Client: The target is an HTH LytTR-type domain-containing protein from Eubacteriales.

Target sequence: MELDLICSENLKIMLEEILTNRKIKINENADVCLIEKGFDLKSGKIGVYFDIETINILIGYLDSISGSKEEAKNIITGRCDEDELKVLNYNEIYYFEAMGNEVFCMTKDKKYKVKEKLYELEERLEAKGFIRVSKCFVVNIVKVDRIISWFNSKLILKLIDMDEEVYVTRKYLNNFKQYLGL

Starting minibinder sequence: MERFIRRIKERFSEYVEDPVVFFAPMIVFGDLLQNPELSKRNRRELRRLRRRVMREHRAAMRRRQ

A model of the two together, with the target as the first chain:
């Protein structure tokens, strides 16, 4: 699959690597052009316009045209019992919790053991809205319903359709607020 | 990947000092780190670069306040 690419040099450096990872070649003669707003589309081409604010949407588009195997890389598997593995979509996950040497993934109904460490999940899933809020918790911000001030500069996170609460501890408070633009 | 890391480092100030341009590399770094075929060395260098971009951007924004 080949696409033309017209954008600023800074975005070109980044998008070239994203396209390479998806086995998409850049060809100036391709009929379809990924083009940054503010640049001119050459006649006879179909333009897919983007800007820096919509680059995440563009990445999603590239995933859709490059095939389902790229989507498989964004899967977390969890173990409920010795003989059962579950494929977990990000939209099912409320939070990850470290308990001793083990990490658990919490969904609406069940808790699943995952093989990843909390710091690996924090790094891998940051772009998907997961943020570390304490030594033991990485939370999915999309599942947060309300944020309540609590004593000693801590916050309580009330989760959508779940009775359980997650706390943001003082050490992680500034990072959490910065993530949310507070 | 090695070429990408080098090119980002060569234009580092442009990514950290412009508040609009900054968000693109953070999104892109997250995507690239999800690639399981990434070597251990390149993954480590990319993590370091992402942390450095974030840290220097925060410092640059404070100096402009």
């Amino acid at each position: 699959m080949e696409l033309d690419l017209i954008c600023s040099e800074n975005l070109k450096i980044m998008l070239e690597e994203i396209l390479t990872n998806r086995k998409i070649k850049i060809n100036e003669n391709a009929d379809v052009c990924l083009i940054e707003k503010g640049f001119d589309l050459k006649s006879g081409k179909i333009g897919v316009y983007f800007d820096i604010e919509t680059i995440n949407i563009l990445i999603g588009y590239l995933d859709s045209i490059s095939g389902s195997k790229e989507e498989a890389k964004n899967i977390i598997t969890g173990r409920c019992d010795e003989d059962e593995l579950k494929v977990l979509n990000y939209n099912e996950i409320y939070y990850f919790e470290a308990m001793g040497n083990e990490v658990f993934c919490m969904t609406k109904d069940k808790k699943y053991k995952v093989k990843e460490k909390l710091y690996e999940l924090e790094e891998r899933l940051e772009a998907k809205g997961f943020i570390r809020v304490s030594k033991c918790f990485v939370v999915n911000i999309v599942k947060v319903d309300r944020i309540i001030s609590w004593f000693n500069s801590k916050l309580i996170l009330k989760l959508i359709d779940m009775d359980e609460e997650v706390y943001v501890t003082r050490k992680y408070l500034n990072n959490f607020k910065q993530y949310l633009g507070l | 990947m090695e070429r990408f890391i080098r090119r980002i480092k060569e234009r580092f100030s442009e990514y950290v000092e412009d508040p609009v341009v900054f968000f693109a590399p953070m999104i892109v770094f997250g995507d690239l780190l999800q690639n399981p075929e990434l070597s251990k060395r390149n993954r480590r260098e990319l993590r370091r670069l992402r942390r450095r971009v974030m840290r220097e951007h925060r410092a640059a924004m404070r100096r402009r306040q």

Consultant: All the structures and binding changes here are computed predictions, not measurements.

Client: Are the binder mutations Arg11His and Glu14Thr predicted to improve binding?

Consultant: No, predicted binding gets worse. Two long, charged side chains on the binder's first helix become shorter polar ones. Neither design has a reliable placement on the target, so contacts cannot explain the drop. The starting design remains the parent sequence, on which the next design is built.

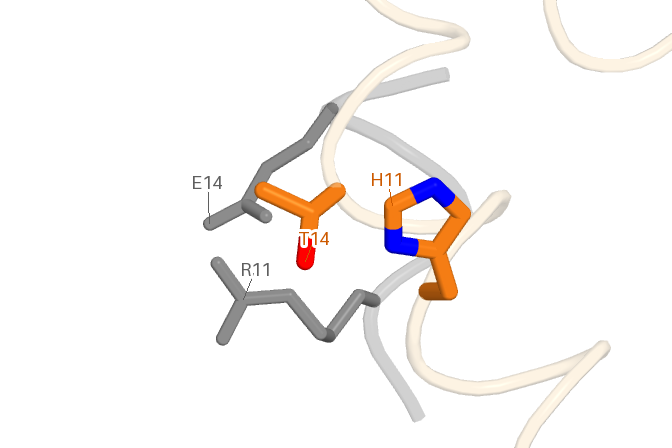
Arg11His and Glu14Thr, with old side chains in gray and new ones in orange; target residues, blue in these close-ups, are too distant to appear here. In every panel, a dashed line is a polar contact in that particular model; the description keeps to bonds found in a majority of the models.

Client: Would Val20Lys change the expected binding?

Consultant: No, essentially not. A small hydrophobic residue on the binder's second helix becomes long and positive, but the binder still has no settled position in which to judge it. The parent sequence stays.

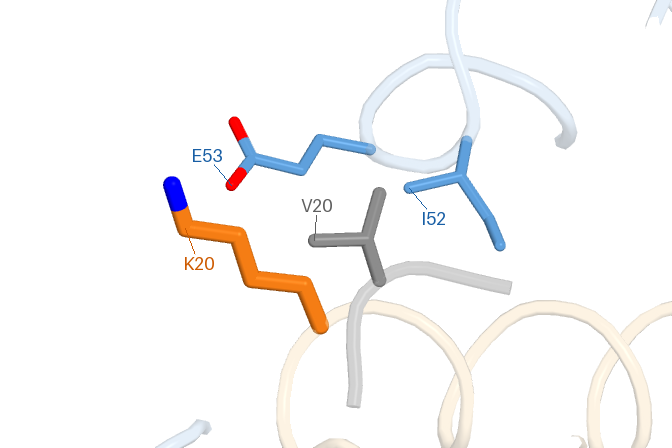
Val20Lys, with target Ile52 and Glu53.

Client: Predict which way Phe4Glu and Arg7Glu shift affinity.

Consultant: Downward; predicted affinity drops. The binder's first helix trades an aromatic ring and a positive charge for two acids. With the placement uncertain before and after, I cannot point to a lost contact or blame either mutation alone. Neither is kept.

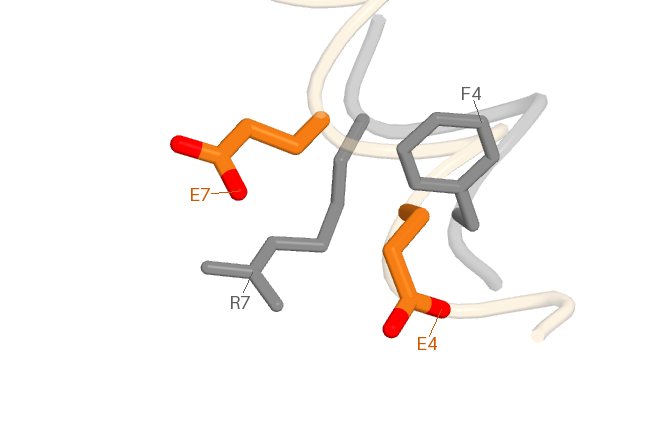
Phe4Glu and Arg7Glu, with the old binder overlaid on the new pose and no target residue near enough to draw.

Client: Does Pro25Leu improve modelled binding?

Consultant: Yes. The binder now takes a well-defined position, with its Leu25 against target Met14. Proline lacks the backbone hydrogen that a helix uses for hydrogen bonding, whereas leucine suits helices and offers a nonpolar surface to methionine. The gain may therefore reflect both a steadier second helix and better packing. This design becomes the parent sequence.

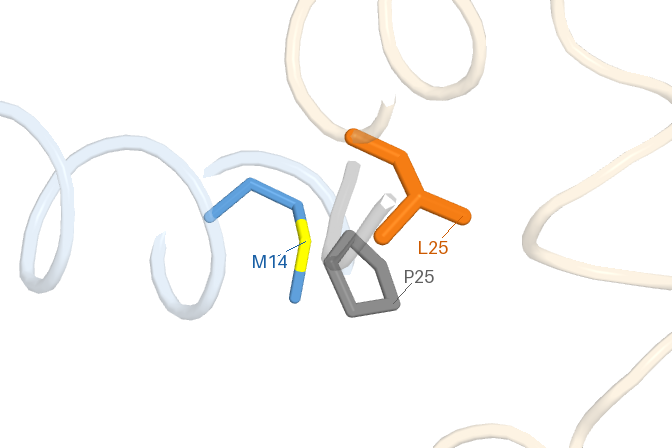
Pro25Leu, with target Met14.

Client: Would Pro19His with Phe23Tyr bind any differently from that parent?

Consultant: No, predicted binding is about the same. Binder residue 19 rests on target Ile52 either way. Binder Tyr23 keeps the phenylalanine's contacts with target Ile55 and Asn56 and adds Val142. Elsewhere, binder Phe4 meets target Glu17, binder Asp31 forms a salt bridge with target Lys128, and binder Arg50 hydrogen-bonds to the backbone of target Glu126. Extra contacts need not make a better design, and neither mutation is kept.

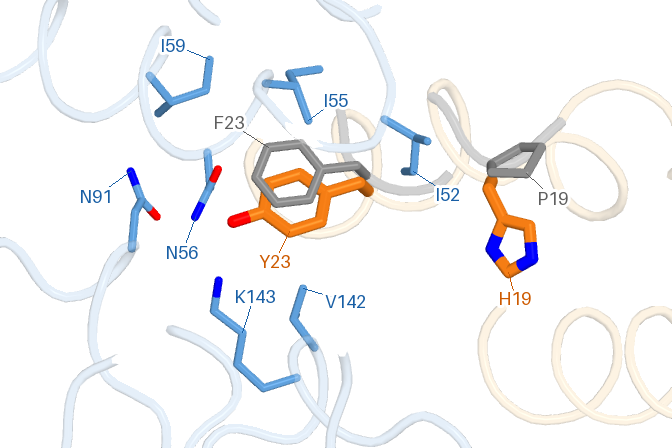
Pro19His and Phe23Tyr, with target residues including Ile52, Ile55, Asn56 and Val142.

Client: In which direction should Glu14Asp move affinity?

Consultant: Neither; affinity is predicted to hold. Binder Glu14 hydrogen-bonds to target Asn10, while the shorter aspartate simply lies against it. Keeping the charge and the contact may be enough. The parent sequence is unchanged.

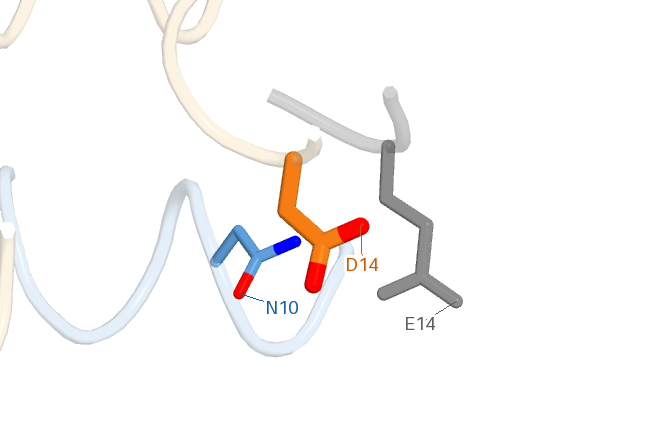
Glu14Asp, with target Asn10.

Client: Do Pro19Tyr and Val28Leu improve binding?

Consultant: No, predicted binding is far worse. In the parent sequence, Pro19 touches target Ile52, and Val28 nestles against target Met14, Glu17 and Ile18. With both enlarged, the binder loses its defined placement. Crowding is plausible, although either mutation could be responsible. Both are dropped.

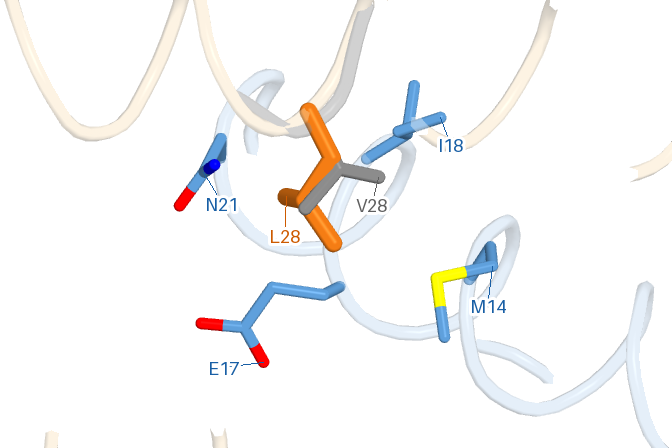
Val28Leu, with target Met14, Glu17, Ile18 and Asn21.

Client: Would Met54Lys make any difference to predicted binding?

Consultant: Essentially none. This position on the binder's third helix makes no consistent contact with the target as methionine or lysine, which probably explains why the charge is tolerated. The parent sequence keeps methionine.

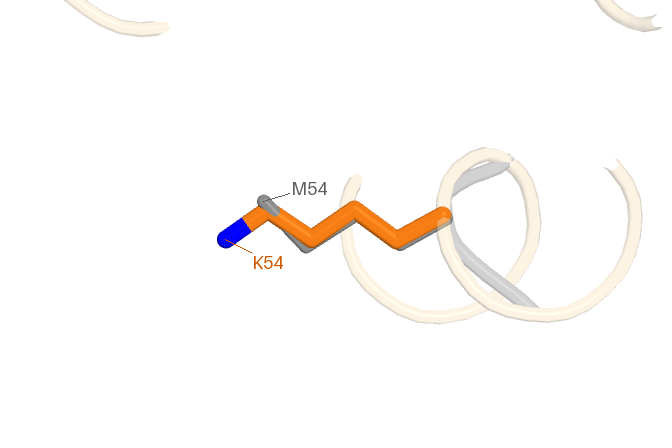
Met54Lys, with the old binder overlaid on the new pose and no target residue within drawing range.

Client: What shift in affinity do you predict for Arg51Lys?

Consultant: None to speak of. The mutation preserves a positive charge on the binder's third helix, and neither side chain engages the target steadily. It is not carried forward.

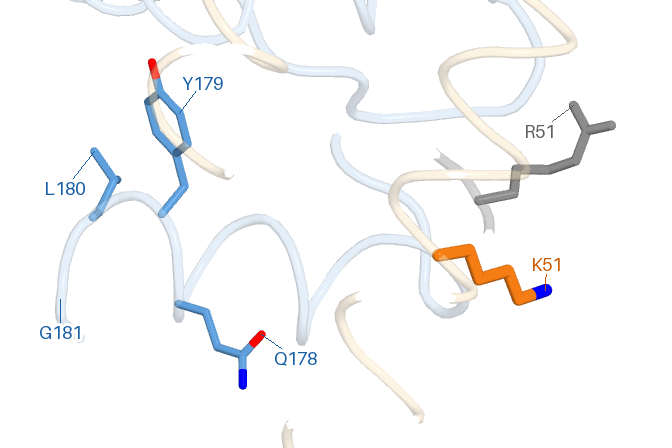
Arg51Lys, with target Gln178, Tyr179, Leu180 and Gly181.

Client: Does Ala24Ile with Arg51Met improve binding?

Consultant: No, modelled binding falls sharply, and the placement becomes uncertain. In the parent sequence, Ala24 sits against target Met14, while Arg51 has no regular partner on the target. I suspect that branched isoleucine cannot fit where alanine's methyl group does, but this design does not isolate that mutation. The parent sequence stands.

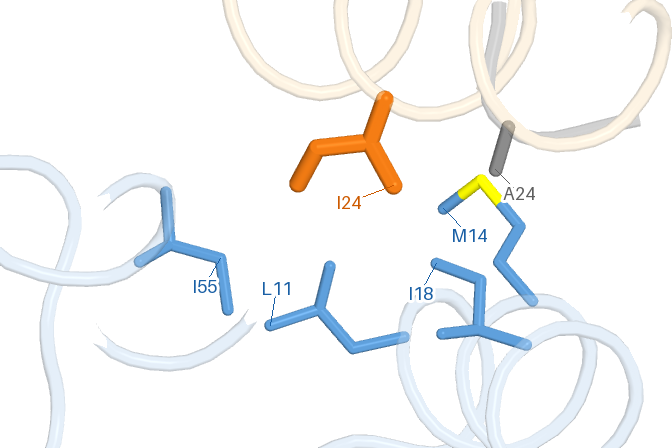
Ala24Ile, with target Leu11, Met14, Ile18 and Ile55.

Client: Would Arg51Lys and Arg58Glu together alter binding?

Consultant: No, the prediction is much the same. Binder residue 51 stays unengaged, and residue 58 goes from no lasting contact to just grazing target Gln178. Even a charge reversal seems tolerable this far out on the margin. Neither mutation is adopted.

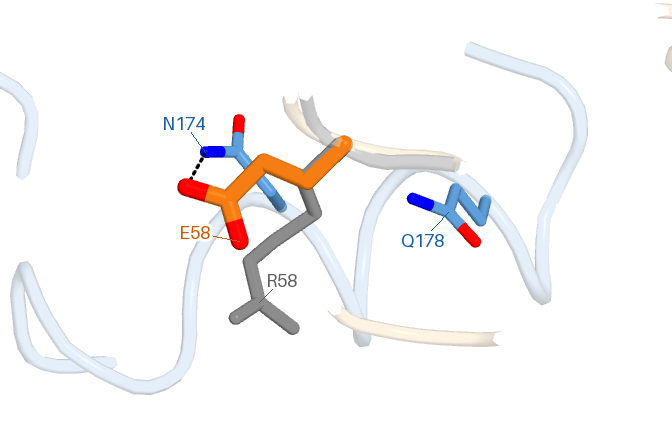
Arg58Glu, with the old binder overlaid on the new pose, near target Asn174 and Gln178.

Client: Predict how Leu25Phe and Met26Gln move affinity.

Consultant: Downward; expected affinity drops. In the parent sequence, Leu25 contacts target Met14 and Met26 has no stable target contact; afterward, the binder cannot be placed with confidence. A rigid ring may fit less well than leucine, or polar glutamine may disturb the binder's own packing. The parent sequence is retained.

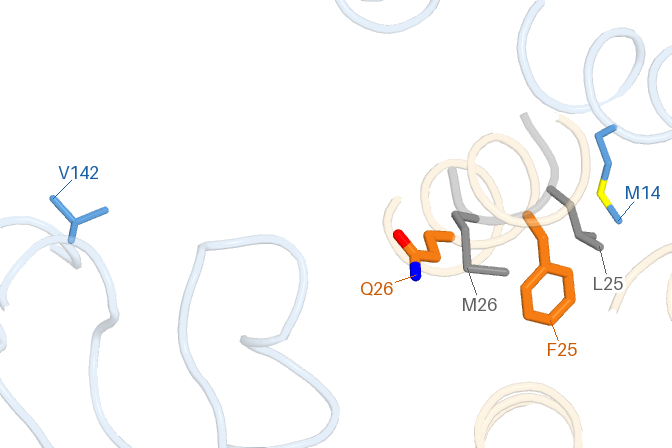
Leu25Phe and Met26Gln, with target Met14 and Val142.

Client: Do Val21Leu and Phe23Arg improve binding?

Consultant: Yes, predicted binding improves greatly, and the binder shifts on the target. Binder Val21 touches target Asn10 and Leu11, whereas the longer leucine spans Asn10 and Ile52. Binder Phe23 lies on target Ile55 and Asn56, but arginine finds no steady partner there.

On the binder, Met1 gains packing and a backbone hydrogen bond with target Glu17, and Phe4 gains target Ile13. Meanwhile, binder Pro19, Val20 and Ile27 lose target Ile52, Leu11 and Ile18, respectively. Leucine's reach, the ring's removal, or both may allow a better seating. Both mutations enter the parent sequence.

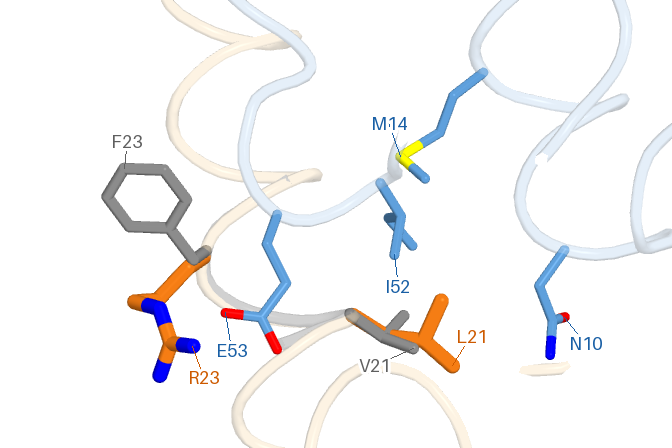
Val21Leu and Phe23Arg, with the old binder overlaid on the new pose, beside target Asn10, Met14, Ile52 and Glu53.

Client: Would Arg7Met with Leu21Val bind differently from this parent?

Consultant: Yes, it is predicted to bind more weakly. Binder Arg7 forms salt bridges with target Glu9 and Glu16 and leans on Ile13; uncharged methionine keeps only the Ile13 contact. At binder position 21, valine only brushes target Asn10 and Ile52, which leucine packs against. Binder Ile8 also loses target Ile13, and binder Arg11 and Glu14 lose their hydrogen bonds to target Asn10. Lost charge pairing and shorter reach could both contribute. Neither mutation is kept.

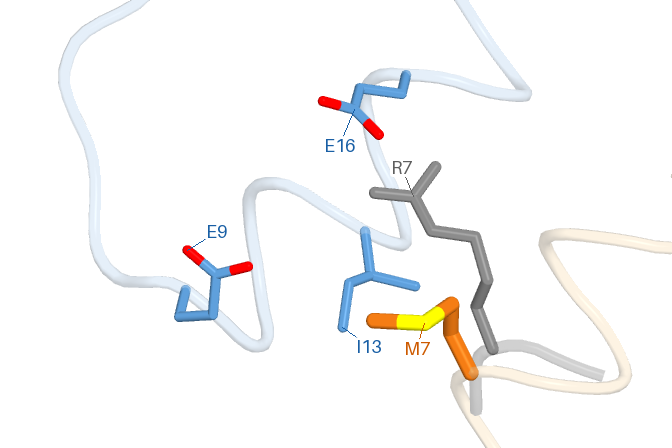
Arg7Met, with target Glu9, Ile13 and Glu16.

Client: Which way do you expect Val28Met to shift affinity?

Consultant: Downward; affinity is predicted to fall. Binder Val28 contacts target Met14 and Ile18, and methionine extends to Leu15, Ile55 and Ile59 as well. Binder Asp31 gains packing with target Ile18 and binder His57 a hydrogen bond to target Gln178, but binder Ile27 loses target Asn56. The contacts alone do not explain the decline; perhaps the longer side chain wedges the surfaces apart. Valine stays.

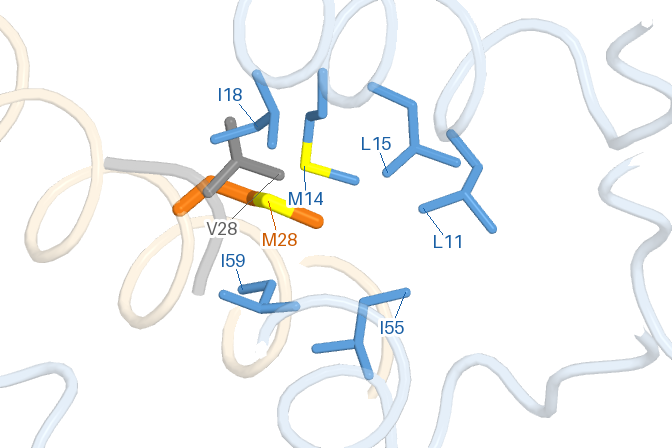
Val28Met, with target Leu11, Met14, Leu15, Ile18, Ile55 and Ile59.

Client: Does combining Glu14Asp and Val20Lys improve binding?

Consultant: Yes, predicted binding improves. Binder Asp14 keeps the glutamate's packing and hydrogen bond with target Asn10. Binder Lys20 keeps the valine's contact with Ile52 in a target loop and adds a salt bridge to neighboring Glu53, a pairing suited to lysine's nonpolar stem and charged tip. Binder Ala24 gains target Ile55, while binder Pro36 loses target Lys73.

Each mutation alone is roughly neutral in an earlier parent sequence. The salt bridge may help only once the binder is suitably seated, though its effect is not isolated here. Both mutations are carried forward.

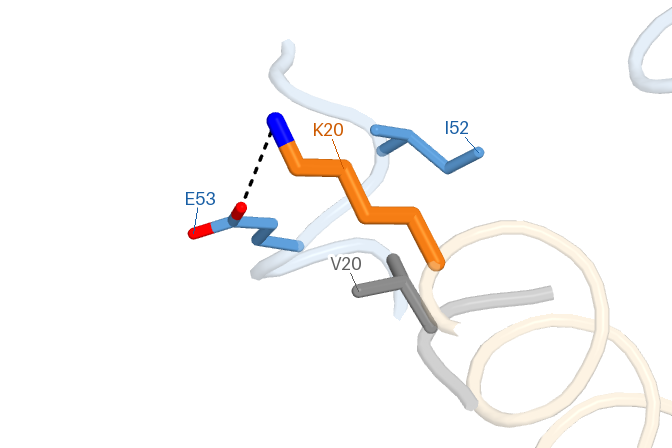
Val20Lys, with target Ile52 and Glu53.

Client: Which design is best overall?

Consultant: That one, which carries Glu14Asp, Val20Lys, Val21Leu, Phe23Arg and Pro25Leu. It is predicted to bind far better than the start, with a confidently modelled interface.

Its sequence is: MERFIRRIKERFSDYVEDPKLFRALMIVFGDLLQNPELSKRNRRELRRLRRRVMREHRAAMRRRQ

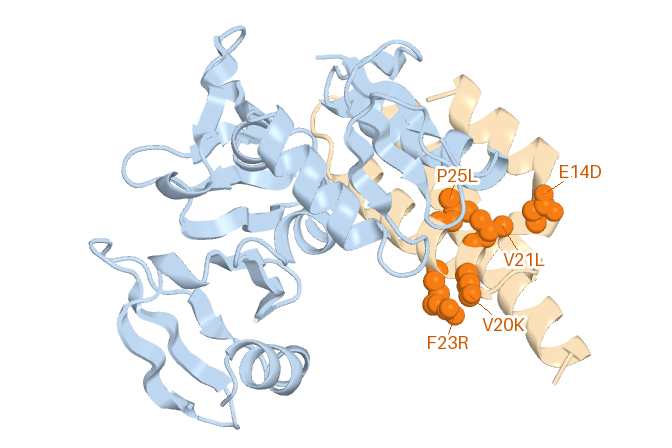
The whole final complex, with the target in pale blue, the binder in pale orange, and side chains that differ from the start as orange spheres.

Client: What does this target want from a binder?

Consultant: The predictions favor a closely fitted nonpolar face on the binder's second helix, covering target Met14, Ile18, Ile52 and Ile55. In the binder, that means leucine rather than proline at 25, leucine at 21, small alanine at 24, isoleucine at 27 and compact valine at 28. From the first helix, Phe4 and Ile8 cover target Ile13.

Around that core, they favor matched charges and hydrogen bonds. Binder Arg7 pairs with target Glu9 and Glu16, binder Lys20 pairs with target Glu53, and binder Arg11, Asp14 and Tyr15 hydrogen-bond to target Asn10. Binder Asp31 and Arg47 also pair with target Arg22 and Glu123, respectively, though no mutation tests them.

The predictions argue against extra bulk at binder position 28. Less certainly, because the mutations come in pairs, they argue against enlarging binder Ala24 or Leu25, shortening Leu21, or replacing Phe4, Arg7 or Arg11. Binder positions 51, 54 and 58 appear to offer little. Overall, they favor side chains that fit the available space over those that merely touch more of the target.